Interviewer: This site exposes flat aromatic side chains among charged ones, so a binder must cover greasy rings without stranding a charge away from water. The target is a cold shock domain-containing protein from the Terrabacteria group, and the binder is a nanobody, numbered sequentially along its chain.

Target: MAAAIDDGKITKIKGSDRQTGTVLWYSSARGFGFITSQSGPDVFVHRRAIVDGSILQEGQIVDYVEVAGQKGPQADEVRVRTP

Starting nanobody: QVQLVESGGGLVQAGDSLRLSCAASGRTSSVESYAWFRQAPGKEREFVAAIMLRARFTYYADSVRGRFTISKDNAKNTVNLRMNSLKSEDTAIYYCAAVEKRNYEKMDEPEGYDYWGQGTQVTVSS

Computed backbone of the complex, before any changes:
């Protein structure tokens, strides 16, 4: 059982349920961007959720955990997938 | 095609609130984003707020953050701008805009939007 992440009222357990998505757009200047979801709304990603030190670029494949955020779903524990 | 008609503008005093509406018609099910822009006399059109429907995301210019709220009423097919704590600097013609594709890179730029309303005047006197 994964620990809950308290990011503005998130109380859910983030299991080992990692998802894959493609970076739609990211601005390092603004510190955020958006990732495709395989089946749902586009997912917000803040710079602090990117845990491997990457600067995301459009078209990169990432894996992440989707969590509920203050303004809707967002990505957490985001990593660029290595081939 | 998408048609946009703004309403709700008028003359108010500084500190007042005002609510603008943008009625959308036509191929509105294809719209991915709506925005409000404004243009004061002698100035370029500037970004106010946007709503990115596919991400359920709202974005604001710094000058209005905390005072203005953009929202979409799906039942009425309107995009609303609630403007609180109005200042004389908010005096402008306000334009509603729309686009039928994701425009995250240009969500705060006029070039990111293909459809425009005719505008509604907001005048804030001190």
């Amino acid at each position: 059982m994964a620990a809950a992440i308290d990011d503005g009222k998130i109380t859910k357990i983030k299991g080992s349920d990692r998802q894959t998505g493609t970076v739609l757009w990211y601005s390092s200047a603004r510190g955020f961007g958006f990732i495709t979801s395989q089946s749902g709304p586009d997912v917000f990603v803040h710079r602090r959720a990117i845990v491997d030190g990457s600067i995301l670029q459009e078209g990169q494949i990432v894996d992440y955990v989707e969590v509920a955020g203050q303004k809707g779903p967002q990505a957490d524990e985001v990593r660029v997938r290595t081939p | 095609q998408v048609q946009l008609v703004e309403s709700g503008g008028g003359l108010v005093q500084a500190g007042d609130s005002l609510r603008l509406s943008c009625a959308a018609s036509g191929r509105t099910s294809s719209v991915e984003s709506y925005a409000w822009f404004r243009q004061a006399p002698g100035k370029e059109r500037e970004f106010v707020a946007a709503i990115m429907l596919r991400a359920r995301f709202t974005y604001y210019a710094d000058s209005v953050r905390g005072r203005f709220t953009i929202s979409k009423d799906n039942a009425k097919n309107t995009v609303n701008l609630r403007m609180n704590s109005l200042k004389s600097e908010d005096t402008a013609i306000y334009y509603c805009a729309a686009v039928e594709k994701r425009n995250y890179e240009k969500m705060d730029e006029p070039e990111g939007y293909d459809y425009w309303g005719q505008g509604t005047q907001v005048t804030v006197s001190s």

How do they meet?

Designer: Every structure here is predicted, and every verdict on binding is computed from those models, not measured. The binder's CDR2 loop lies against target Phe32, Phe34, Pro41, Asp42 and Phe44. CDR3 shares some of these and also reaches target Leu24, Trp25 and Arg30. Each trial is compared with the reference, the best design so far.

Interviewer: The first change is Y59F in CDR2, where Tyr59 hydrogen-bonds to target Arg30 and rests on Phe32. What happens?

Designer: Predicted binding is stronger, and this becomes the reference. The pose shifts, and Phe59 meets target Ile5, Phe32, Phe34 and Phe44. Binder Arg56 gains target Pro73, binder Phe57 trades target Phe32 for Lys71, and binder Met107 leaves target Trp25. Losing the hydroxyl probably lets the ring settle into nonpolar surroundings.

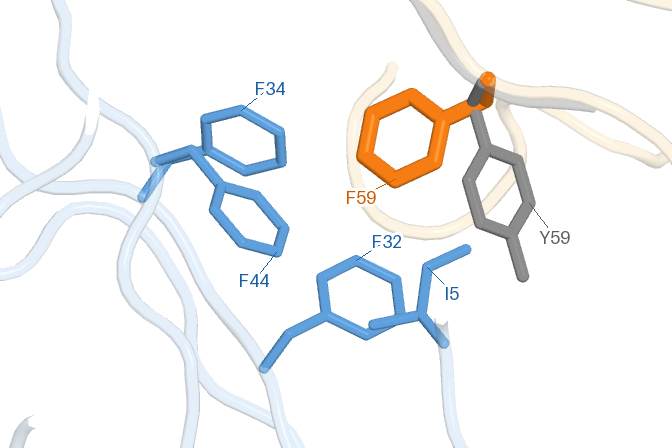
Y59F, with the old binder laid onto the new pose, shows the old side chain in gray, the new in orange, and target Ile5, Phe32, Phe34 and Phe44 in blue. These views use one predicted model apiece and draw its polar contacts as dashes; the description keeps to bonds found in a majority of the models.

Interviewer: What about K106R in CDR3? Lys106 has no lasting contact with the target.

Designer: The modelled interaction gets weaker. Arg106 finds no partner either, but the pose moves: binder Arg56 loses target Pro73, and binder Phe57 slips from target Lys71 back to Phe32. The contacts don't reveal why.

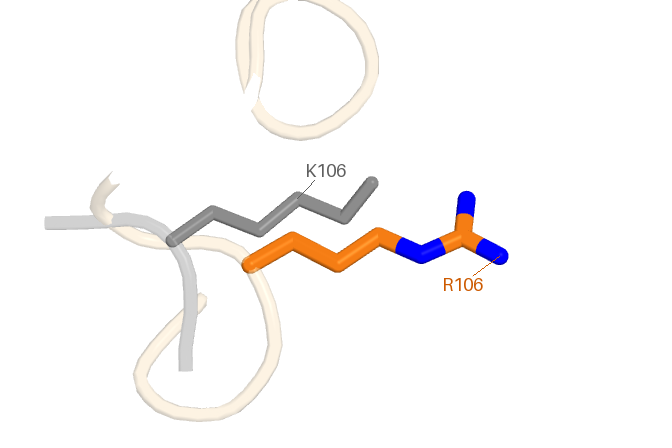
K106R is shown with no target residue near enough to draw.

Interviewer: In CDR2, Arg56 touches target Pro41 and Pro73 and forms a salt bridge with Glu66, while Phe57 lies against target Phe44, Lys71, Gly72 and Gln74. How does R56Y+F57H fare?

Designer: It is a far poorer predicted binder. Tyr56 keeps only target Pro41, and His57 touches target Phe34, Phe44 and Lys71. The lost charge pair and the smaller, more polar ring at 57 could both contribute.

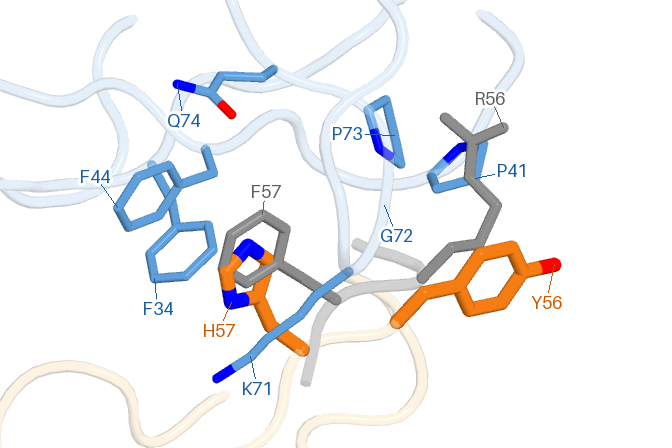
R56Y+F57H appears with target Phe34, Pro41, Phe44, Lys71 and Pro73.

Interviewer: And E100P, at a CDR3 glutamate that holds no target residue?

Designer: That is predicted to destabilize the complex. Pro100 also stays out of contact, yet the binder shifts, gaining contacts with target Trp25, Arg30 and Phe32 while its Arg56 and Phe57 release target Pro73 and Lys71. Proline restricts the backbone and may reshape the loop.

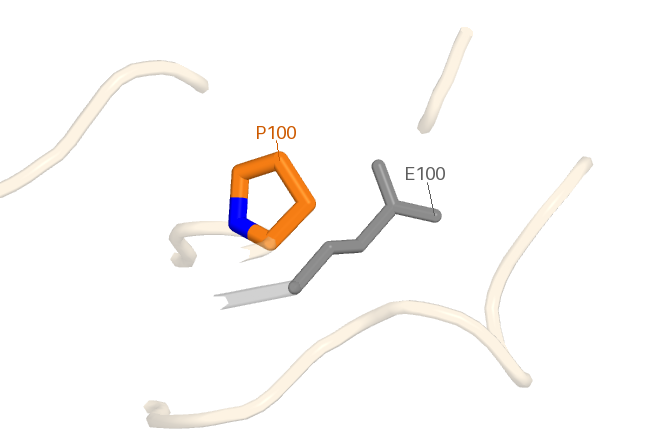
E100P is shown without target residues, none being close.

Interviewer: In R54K+Y104L, CDR2's Arg54 leans on target Asp42, and their backbones share a hydrogen bond. CDR3's Tyr104 covers target Trp25, Phe34 and Asp42, hydrogen-bonding to the aspartate. What follows?

Designer: Predicted binding is much weaker, and no reliable pose emerges. Leucine has neither tyrosine's flat ring nor its hydroxyl, which may matter, but this pair alone cannot assign blame.

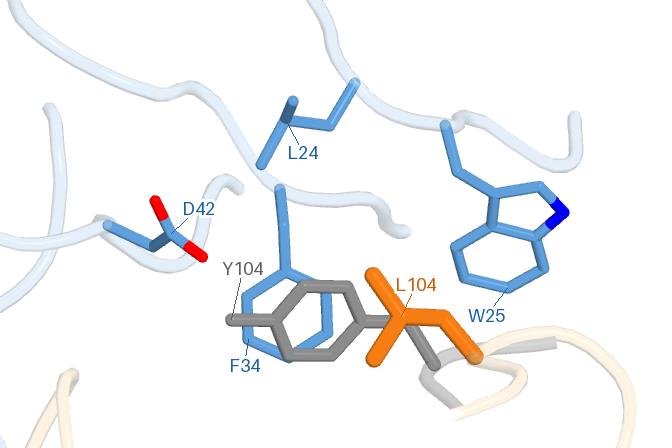
Y104L is laid onto the earlier design's pose beside target Leu24, Trp25, Phe34 and Asp42.

Interviewer: What does R54K do alone, at that same contact with target Asp42?

Designer: The modelled interaction gets weaker. Lys54 keeps the backbone bond and packing, but the pose shifts, and binder Arg56 and Phe57 again lose target Pro73 and Lys71. Charge alone apparently doesn't replace arginine. The pair fared much worse, suggesting that Y104L added its own damage.

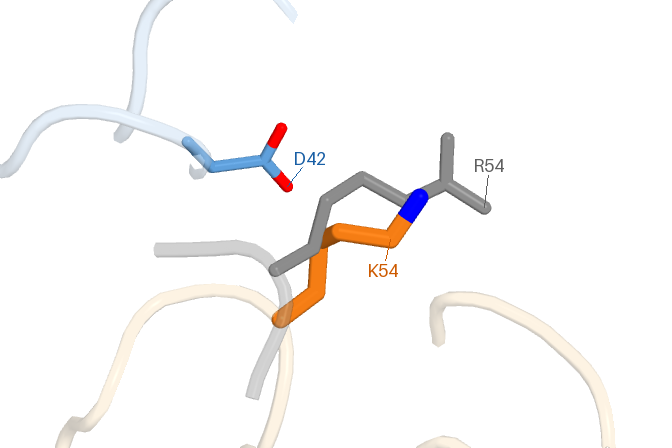
R54K is shown beside target Asp42.

Interviewer: F57G changes the ring that meets target Phe44, Lys71, Gly72 and Gln74. What is the result?

Designer: It is predicted to destabilize the complex greatly, leaving the binder's placement uncertain. Glycine offers no side chain to pack and loosens the backbone, so CDR2 probably loses an anchor.

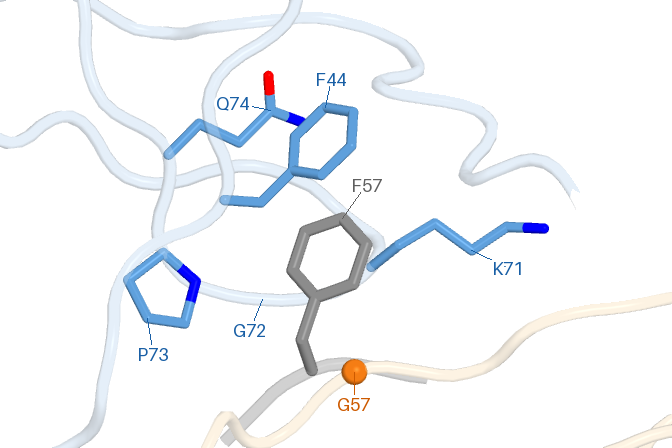
F57G appears with target Phe44, Lys71, Gly72, Pro73 and Gln74.

Interviewer: How about M52Q+E100P? Neither Met52 in CDR2 nor Glu100 consistently touches the target.

Designer: This is a poorer predicted binder. Neither new residue engages the target, though the pose moves. E100P was unfavorable alone and may be responsible, but the contacts offer no explanation.

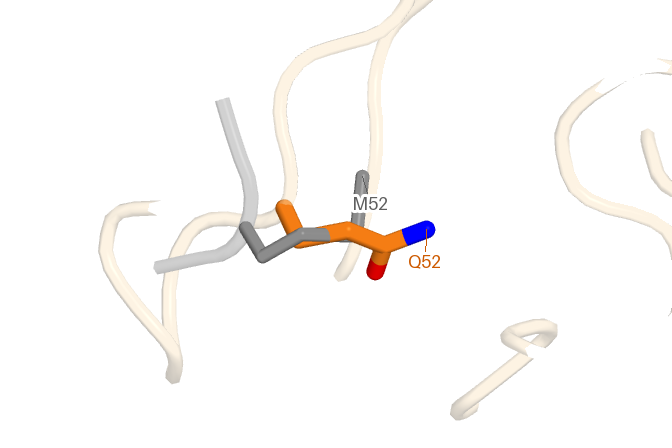
M52Q is shown with no target residue in drawing range.

Interviewer: And E100P+K106R, combining two CDR3 positions without regular target partners?

Designer: Predicted binding is weaker, so the reference still carries only Y59F. Neither new residue makes a lasting contact. As with each single change, binder Arg56 and Phe57 lose target Pro73 and Lys71, perhaps reflecting a similar, less favorable seating.

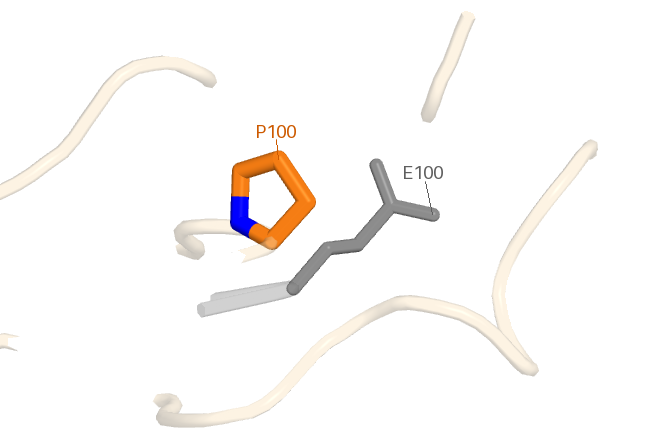
E100P appears with no target residue close enough to include.

Interviewer: Consider T58Q+R102L. Thr58 in CDR2 hydrogen-bonds to target Lys71, backbone to backbone. Arg102 in CDR3 touches target Leu24 and forms a salt bridge with Asp42.

Designer: The modelled interaction gets much weaker. Gln58 keeps the backbone bond and packs against target Lys71, but Leu102 holds nothing, and binder Tyr104 stops packing against target Asp42. Losing Arg102's charge is a plausible cause, although binder Arg54 picks up a salt bridge to that aspartate and neither change is isolated.

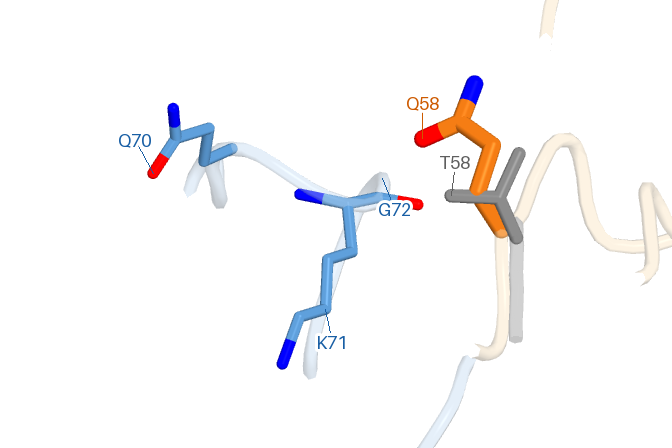
T58Q is shown with target Gln70, Lys71 and Gly72.

Interviewer: What of E105F? Glu105 in CDR3 rests against target Trp25 and has a backbone hydrogen bond with Arg30.

Designer: The result is a far poorer predicted binder, with no dependable pose. A ring beside tryptophan might seem attractive, but this spot may need a flexible, charged side chain that is comfortable in water.

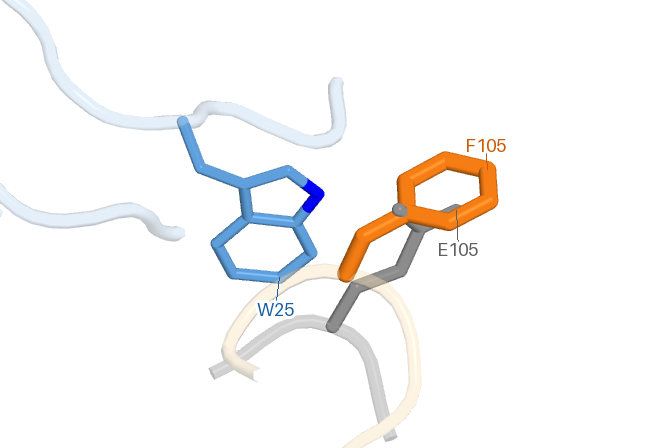
E105F is shown beside target Trp25.

Interviewer: M52Q+K106R changes one residue in each of those loops, neither in steady contact with the target. How does it do?

Designer: It is predicted to stabilize the complex and becomes the reference, keeping Y59F. Gln52 and Arg106 still have no target partners, but binder Phe57 gains target Pro73, binder Thr58 adds a hydrogen bond to target Lys71's backbone, and binder Met107 reaches target Phe34. The effect seems indirect, perhaps through loop shape. K106R alone was unfavorable and M52Q has no solo trial, so the credit belongs to the pair.

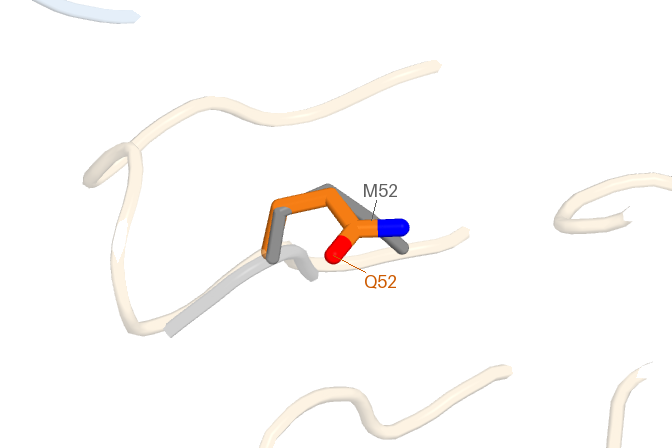
M52Q is drawn without target residues, as none lies nearby.

Interviewer: What happens with Y104G, where the tyrosine spans target Trp25 and Phe34 and hydrogen-bonds to Asp42?

Designer: Predicted binding is far weaker, and the binder cannot be placed with confidence. Together with the leucine variant, this suggests that the site wants both a ring for the aromatics and a hydroxyl for the aspartate.

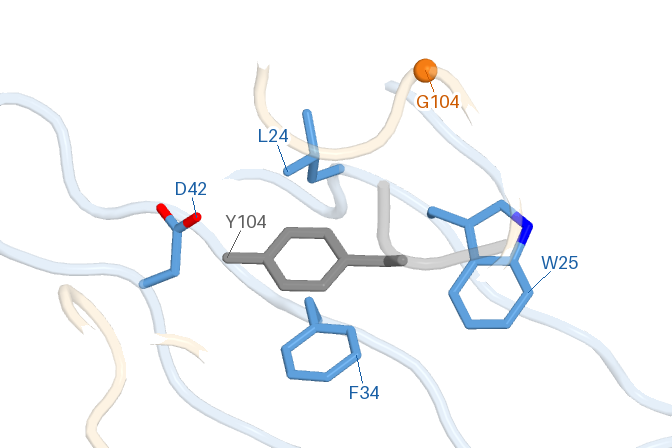
Y104G is laid onto the earlier design's pose with target Leu24, Trp25, Phe34 and Asp42.

Interviewer: And F57W+E105Y? Phe57 now touches target Asp7, Phe44, Lys71, Gly72 and Pro73, while Glu105 still meets target Trp25 and Arg30.

Designer: Together they are predicted to destabilize the complex severely, and no trustworthy pose remains. Tryptophan may be too bulky, and tyrosine may share phenylalanine's problem at 105, but their effects can't be separated.

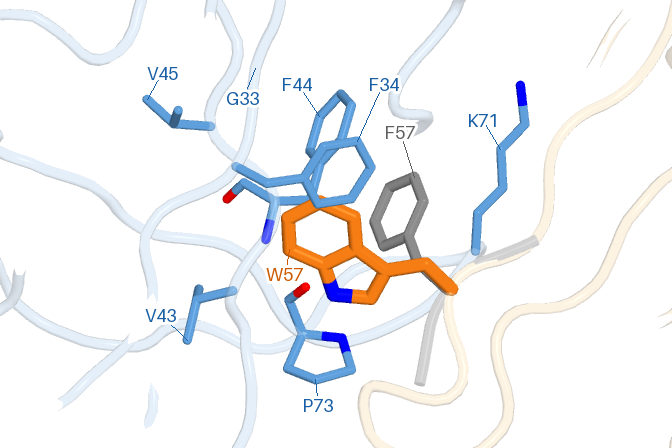
F57W is laid onto the earlier design's pose among target Phe34, Val43, Phe44, Lys71 and Pro73.

Interviewer: R54Q+E105M replaces the arginine on target Asp42 and the glutamate by target Trp25 and Arg30. What is predicted?

Designer: The modelled interaction gets far weaker, without a clear pose to inspect. Both changes remove a charge, and either could be responsible. Every variant that replaces binder Glu105 fares badly, though only E105F tests that position alone.

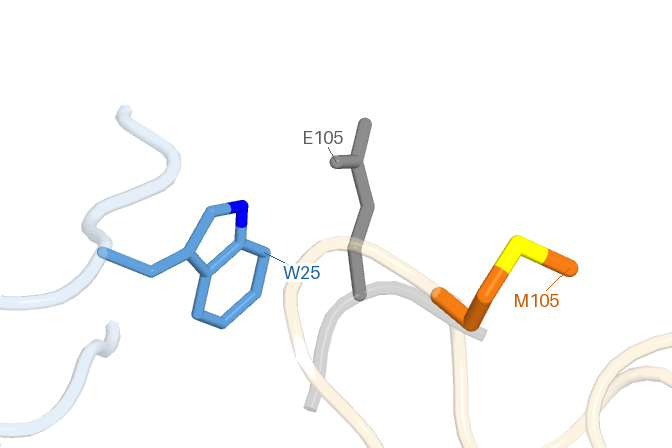
E105M is laid onto the earlier design's pose next to target Trp25.

Interviewer: How about F57M, at the ring contacting target Asp7, Phe44 and Lys71 through Pro73?

Designer: Predicted binding is weaker. Met57 retains target Phe44, Lys71 and Gly72, but not Asp7 or Pro73. Binder Arg56 and Thr58 lose hydrogen bonds to the backbones of target Asp42 and Lys71, and the binder's framework Arg65 loses its salt bridge with target Asp6. A flexible hydrophobic chain seems to replace the ring only partly.

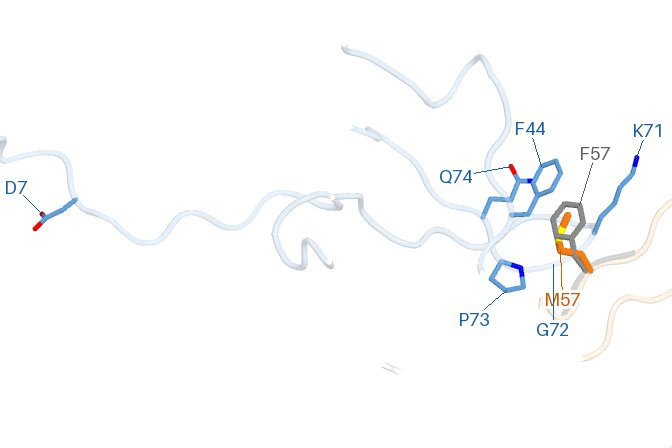
F57M appears with target Asp7, Phe44, Lys71, Gly72, Pro73 and Gln74.

Interviewer: Which design is best overall?

Designer: The one with M52Q+Y59F+K106R, a far better predicted binder than the start, with a confidently modelled interface.

Its sequence: QVQLVESGGGLVQAGDSLRLSCAASGRTSSVESYAWFRQAPGKEREFVAAIQLRARFTFYADSVRGRFTISKDNAKNTVNLRMNSLKSEDTAIYYCAAVEKRNYERMDEPEGYDYWGQGTQVTVSS

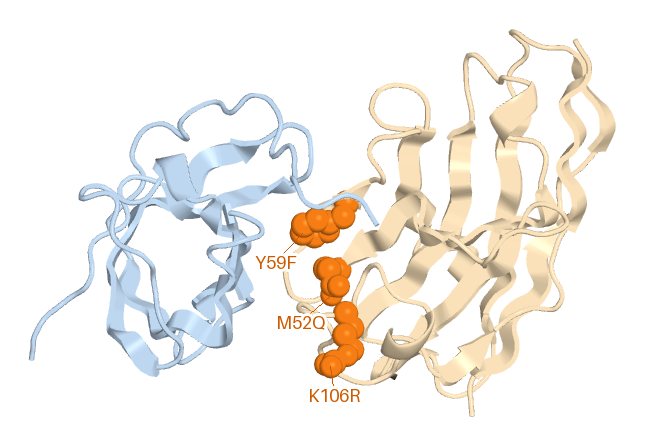
The whole final complex shows the target in pale blue and the binder in pale orange, with the M52Q, Y59F and K106R side chains as orange spheres.

Interviewer: What does this target want from a binder?

Designer: The predictions favor rings against its aromatic face: phenylalanine at binder 59 on target Phe32, Phe34 and Phe44, phenylalanine at 57 between target Phe44 and the Lys71 to Pro73 stretch, and tyrosine at 104 across target Trp25, Phe34 and Asp42.

Around these, they favor complementary charges, with binder Arg56, Arg65, Arg102 and Asp108 pairing with target Glu66, Asp6, Asp42 and Arg30 respectively. They also favor keeping binder Arg54 and Glu105, and adding Gln52 and Arg106 together.

They disfavor removing the rings at binder 57 or 104, putting a hydrophobic residue at 105, or placing proline at 100. Even positions that don't touch the target can alter the modelled pose, so changes there are best judged in combination.